The surface this nanobody covers belongs to a helix-turn-helix domain-containing protein from Actinomycetes. It spans short stretches of helix and the loops beside them, mixing charged side chains, small nonpolar ones and backbone groups.

The target sequence is MYHSAIKNLMPDARRQLASRLRAMRLARFLTQHDLSERSGLGRATIARIEAGVTAPRMRTVRALAQALDVAPGELVPDPESLWREGL

The starting nanobody is EVQLVESGGGLVQAGGSLRLSCAASGFTVSDYPVYWYRQAPGKEREWVAAIYIRGSTSYADSVKGRFTISRDNSKNTVYLQMNSLKPEDTAVYYCNVRIWPSLWTGVNYWGQGTQVTVSS

Folding the sequences together gives this model.
Amino acid sequence: MYHSAIKNLMPDARRQLASRLRAMRLARFLTQHDLSERSGLGRATIARIEAGVTAPRMRTVRALAQALDVAPGELVPDPESLWREGL
Amino acid sequence: EVQLVESGGGLVQAGGSLRLSCAASGFTVSDYPVYWYRQAPGKEREWVAAIYIRGSTSYADSVKGRFTISRDNSKNTVYLQMNSLKPEDTAVYYCNVRIWPSLWTGVNYWGQGTQVTVSS
């Protein structure tokens, strides 16, 4: 039922995820480099996600959430939008 | 099954050193942030240190410069090297991993803890 379809994230939800990620990172006084070190993701990947250019896969969302110490759902705007692939 | 087992605690004089171990099974220590916490009698459990996926670390202000978290991936084990120990470091020390099987369901795994007692 639940699956890693986040790469099909709708444009509005992708922008909201990008905004949430940036806000959470800044609230913790982390640079994109710091978040890269914590998450294991490349700094360029984080920059593209925060710019709304790339829809992250669920594995990437989990790595970010773990690095920020938040539930992955805090980053994902609407779980229904992830599941609605093919509607 | 995720398990964490702490060891290496004991009684030590102020100014001394101890090295705690956290042996992990059921997950790979380099795939998740791993944390040390401690709990003194009558107090809330408090965060001490973290080691992150790429190996970067962070520390509570009260232990910076005295404690070092590290890991050995070949043994699937996280360590806490504690130097310049003080009586206020007396506590049960726990390691912790937080795993999220779903967007909103997370599980905190804790070890049973290891007692550290620092005498003056």

Residues are numbered sequentially along each chain, without an antibody numbering scheme. All structures and binding changes here are computational predictions, not observations. Each round is compared with the parent sequence, the best design up to that point.

Round 1 makes S56A in CDR2, and the variant is predicted to bind better. The starting nanobody has no reliable placement on the target, whereas this one settles with Ala56 against the target's Glu37. A methyl group may suit the aliphatic part of that side chain better than a hydroxyl does, though there is no earlier pose to compare. S56A enters the parent sequence.

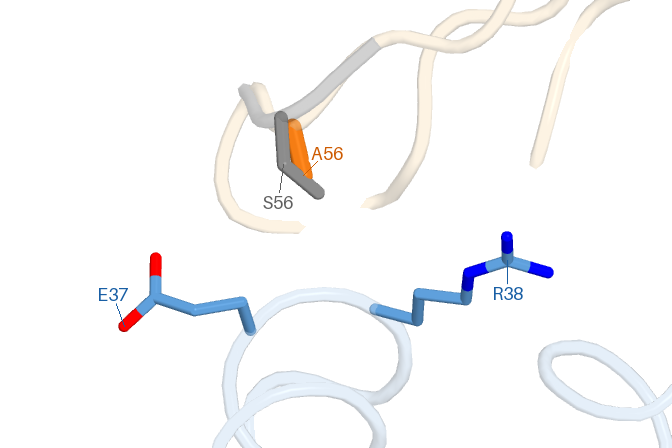
S56A near target Glu37 and Arg38, with the old side chain in gray, the new one in orange and target residues in blue. These views use one predicted model apiece and draw its polar contacts as dashes; some don't hold up in repeat predictions, and the text doesn't count them.

In round 2, the predicted effect of P33A in CDR1 is neutral. Pro33 rests against the target's Gln66, while alanine, which has the amide hydrogen that proline lacks, hydrogen-bonds to Gln66 through its backbone. The binder's Arg54 meanwhile loses its salt bridge to target Glu37, which may cancel the benefit. The parent keeps proline.

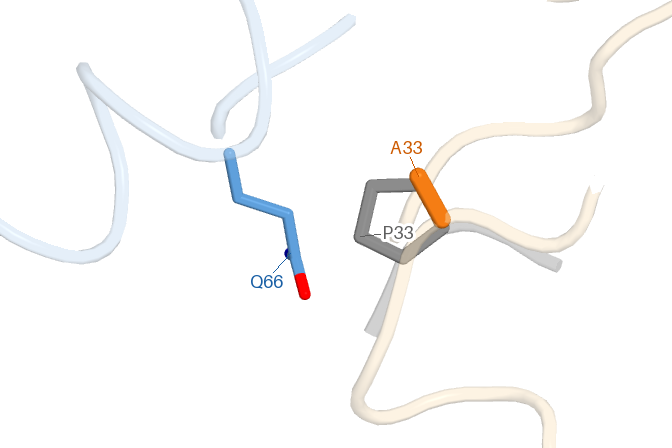
P33A beside target Gln66.

Round 3, D31E+I53Y, leaves predicted affinity about level. In CDR1, Asp31 only grazes the target's Gln66, and Glu31 finds no steady partner. In CDR2, Tyr53 lies against target Ser39 and Gly40, where isoleucine made only glancing contacts, but the binder's Arg54 stops packing against Glu37. Contact seems to be redistributed, and neither substitution is kept.

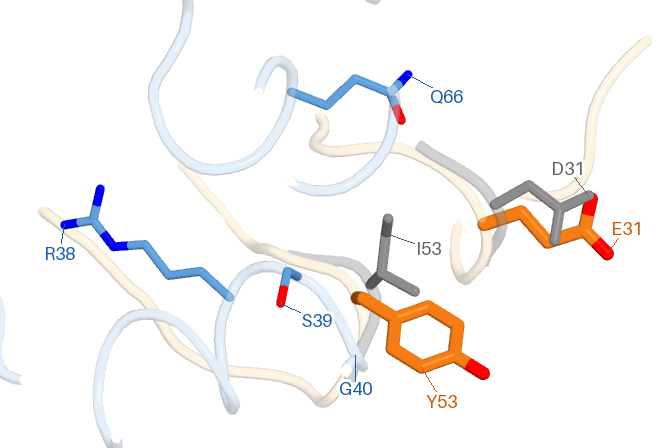
D31E+I53Y, shown with target Arg38, Ser39, Gly40 and Gln66.

With L103K in round 4, modelled binding is impaired. Leu103 in CDR3 sits on the target's Met58, Pro72 and Gly73, with a main-chain hydrogen bond to Gly73. The lysine variant cannot be placed reliably, plausibly because a charge is costly on so nonpolar a patch. Leucine stays.

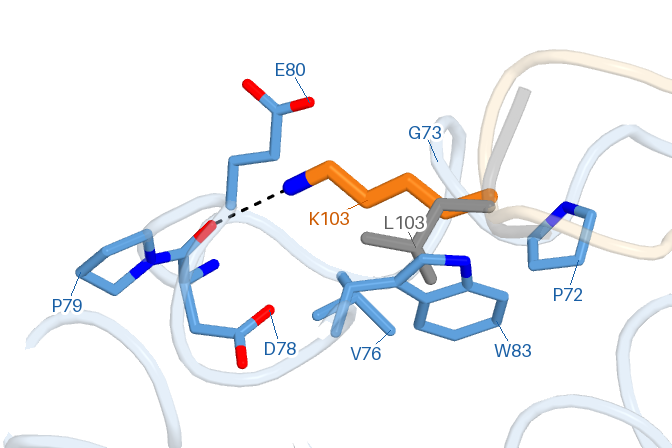
L103K among target residues including Pro72, Gly73, Val76 and Pro79.

Round 5 tries S102I, and its predicted effect is strongly negative. Ser102 in CDR3 merely brushes the target's Pro72, yet with isoleucine the pose becomes uncertain. So faint a contact does not explain the loss, and the substitution is dropped.

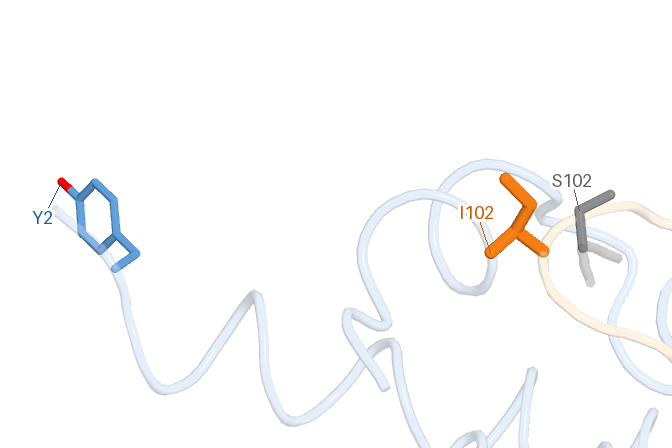
S102I near target Tyr2.

S102L, in round 6, brings neither gain nor loss in predicted affinity. Leu102 skims the target's Arg62 and Pro72, and the binder's Trp100 adds a backbone hydrogen bond to Arg62. Since leucine is tolerated, size and hydrophobicity are unlikely to be the trouble with isoleucine; its branch close to the backbone may strain the loop. The parent retains serine.

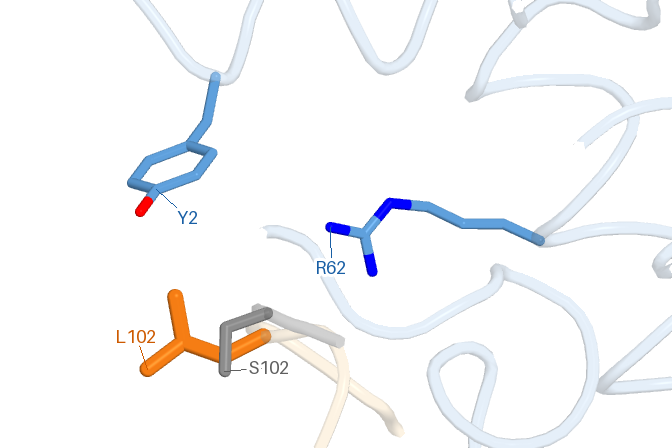
S102L with target Tyr2 and Arg62.

In round 7, the R54S variant is essentially unchanged in computed binding. Arg54 in CDR2 forms a salt bridge with the target's Glu37 and hydrogen-bonds to the backbone of Gly40 and Leu41. Serine instead packs against Glu37 and bonds to its backbone, while the binder's Tyr52 loses its hydrogen bond to Arg38. The arginine's contacts appear replaceable, but serine offers no advantage and is not adopted.

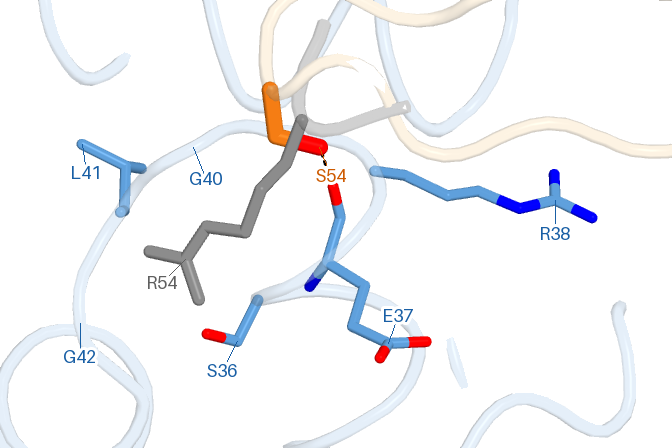
R54S beside the target stretch from Ser36 to Gly42.

The effect of R98A in round 8 is a large predicted drop in binding. Arg98 in CDR3 pairs with the target's Asp69, and alanine leaves the complex without a dependable pose. Unlike the salt bridge from position 54, this one looks like an anchor, and it stays.

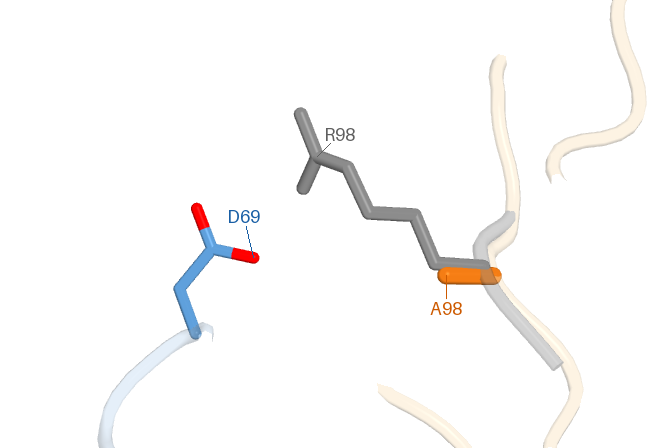
R98A laid onto the parent's pose, with target Asp69.

Round 9, R98L+L103E, also gives a large loss of predicted affinity. Leucine cannot form the salt bridge to the target's Asp69, and glutamate brings a charge to the position that met Met58 and Pro72. No clear pose emerges. Either substitution could be responsible, and both are discarded.

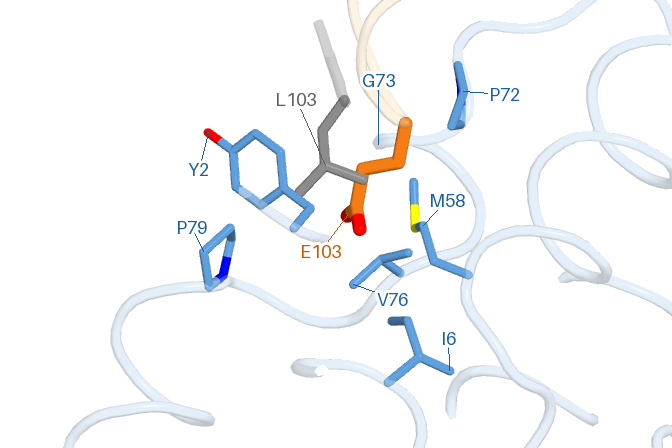
L103E laid onto the parent's pose, with target residues including Met58, Pro72 and Gly73.

For R54L+L103I in round 10, binding is predicted to weaken, and the placement is again uncertain. Leu54 gives up the arginine's polar contacts around target Glu37, while Ile103 changes the shape presented to Met58 and Pro72. Serine was tolerated at 54, so the missing salt bridge alone is an unlikely cause. Leucine's nonpolar bulk or isoleucine's branching could be, and the pair is set aside.

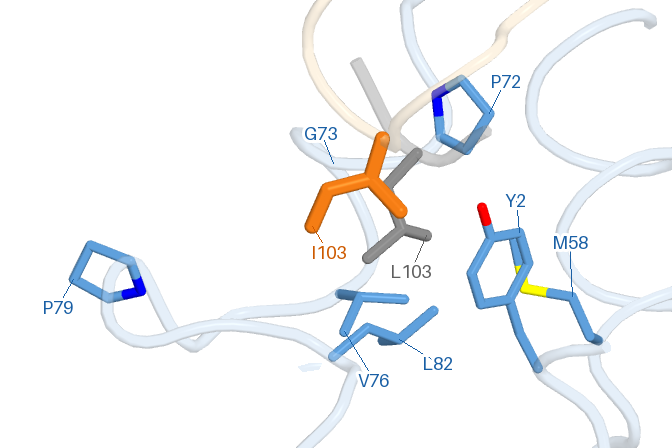
L103I among target residues including Met58, Pro72, Gly73 and Val76.

Round 11 introduces D31G, whose computed effect is neutral. Glycine grazes the target's Gln66 just as aspartate does, and the binder's Arg54 picks up a main-chain hydrogen bond with Glu37. Position 31 seems to contribute little, and the parent is unchanged.

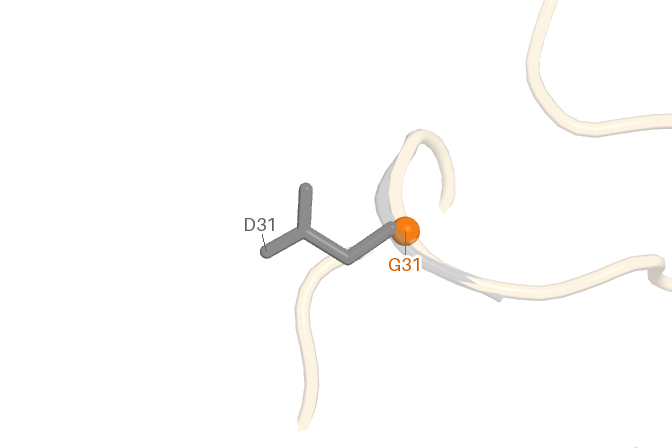
D31G, with no target residue close enough to be drawn.

Y52R, in round 12, costs a great deal of predicted affinity. Tyr52 in CDR2 both lies against the target's Arg38 and hydrogen-bonds to it. The variant has no trustworthy pose, probably because it removes an aromatic surface and sets one positive charge beside another. Tyrosine is retained.

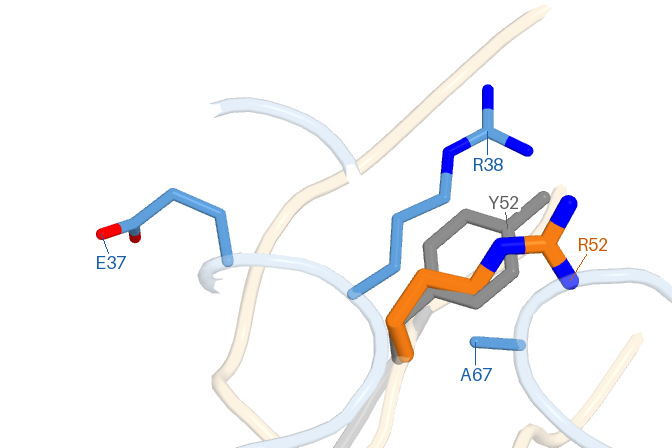
Y52R laid onto the parent's pose, with target Glu37, Arg38 and Ala67.

In round 13, the R98K+W100F variant is impaired in modelled binding and cannot be placed with confidence. Lysine keeps the charge facing the target's Asp69 but lacks arginine's reach and forked hydrogen bonding. Phenylalanine offers less surface than Trp100, which covers target Val70, Ala71 and Pro72. Their effects cannot be separated, and neither is kept.

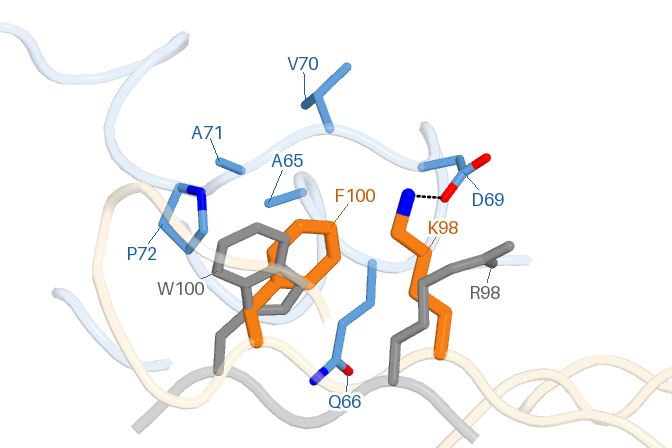
R98K+W100F alongside target residues including Asp69, Val70, Ala71 and Pro72.

The predicted effect of Y35V+L103W in round 14 is neutral. Tyr35 in CDR1 only skims the target's Gln66 and Asp69, and valine makes no steady contact. Trp103 preserves the leucine's contacts, spreads onto target Val61, Arg62, Val76 and Pro79, and hydrogen-bonds to the Val76 backbone. The binder's Trp104 trades Ala71 for Pro77. The patch appears to have room for a large ring, though valine could be masking a benefit. The parent stands.

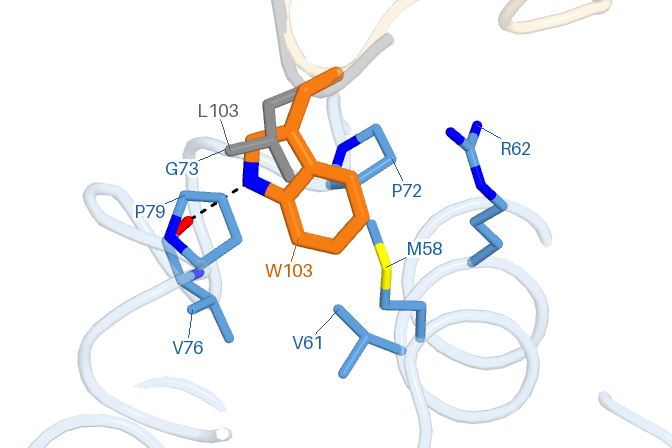
L103W with target Met58, Val61, Arg62, Pro72, Gly73, Val76 and Pro79.

Round 15, Y35R+R54G, yields a large gain in predicted affinity. Arg35 turns a marginal contact into a salt bridge with the target's Asp69, already the partner of Arg98. Gly54 gives up the arginine's side-chain contacts, and CDR2 now meets the target backbone to backbone: Ile53 and Gly54 bond with Arg38, and Ala56 with Glu37. Ile53 also packs against Gln66. Glycine's small size and flexibility may let the loop lie closer, but neither substitution is tested alone, so the credit is shared. Both enter the parent sequence.

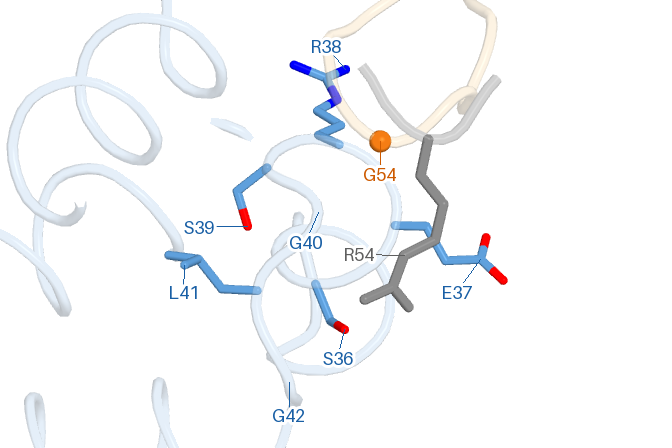
R54G beside the target stretch from Ser36 to Gly42, including Glu37 and Arg38.

Round 16 returns to P33A, and on this parent predicted binding improves. Ala33 again replaces proline's packing with a backbone hydrogen bond to the target's Gln66. This time the binder's Tyr32 also packs against Gln66, Arg35 against Asp69 and Ile53 against Ala63. With no Arg54 salt bridge left to lose, the substitution may escape the cost it paid in round 2. It is kept.

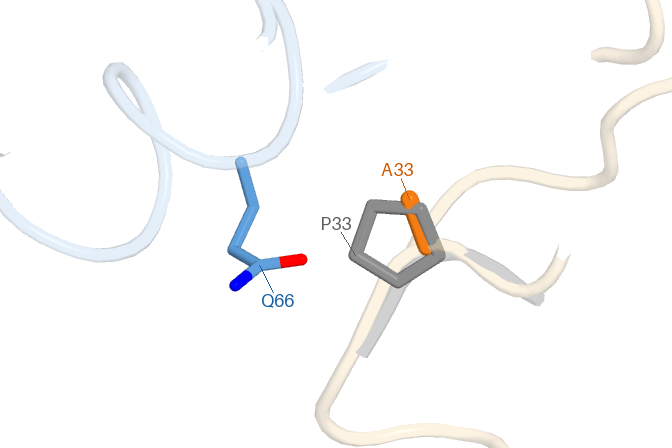
P33A in the new parent, beside target Gln66.

The best design carries P33A+Y35R+R54G+S56A. It has a confidently modelled interface and is predicted to bind far better than the starting nanobody.

Its sequence is EVQLVESGGGLVQAGGSLRLSCAASGFTVSDYAVRWYRQAPGKEREWVAAIYIGGATSYADSVKGRFTISRDNSKNTVYLQMNSLKPEDTAVYYCNVRIWPSLWTGVNYWGQGTQVTVSS

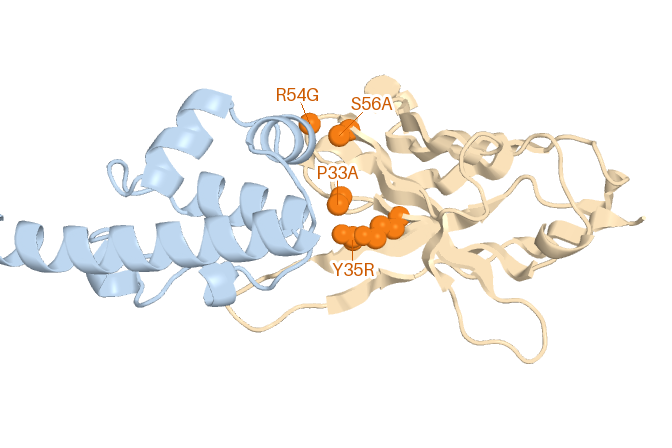
The whole final complex, with the target in pale blue, the binder in pale orange and side chains that differ from the start as orange spheres.

The predictions favor a binder that meets the target's Asp69 with arginine, from position 98 and, together with Gly54, from 35. Around target Glu37 and Arg38, they favor Tyr52 against the arginine and small residues at 54 and 56, so that CDR2 can pair with the target's backbone. Target Gln66 takes packing from Tyr32 and Ile53 and a backbone hydrogen bond from Ala33, whose benefit depends on the surrounding sequence. The patch formed by target Met58 and Val70 through Glu74 suits the large hydrophobic side chains of Trp100, Leu103 and Trp104.

They disfavor removing Arg98, setting an arginine at 52 opposite target Arg38, placing a charge at 103, or using isoleucine at 102. Position 31 appears permissive, and added contacts, as seen with Trp103, need not raise predicted affinity.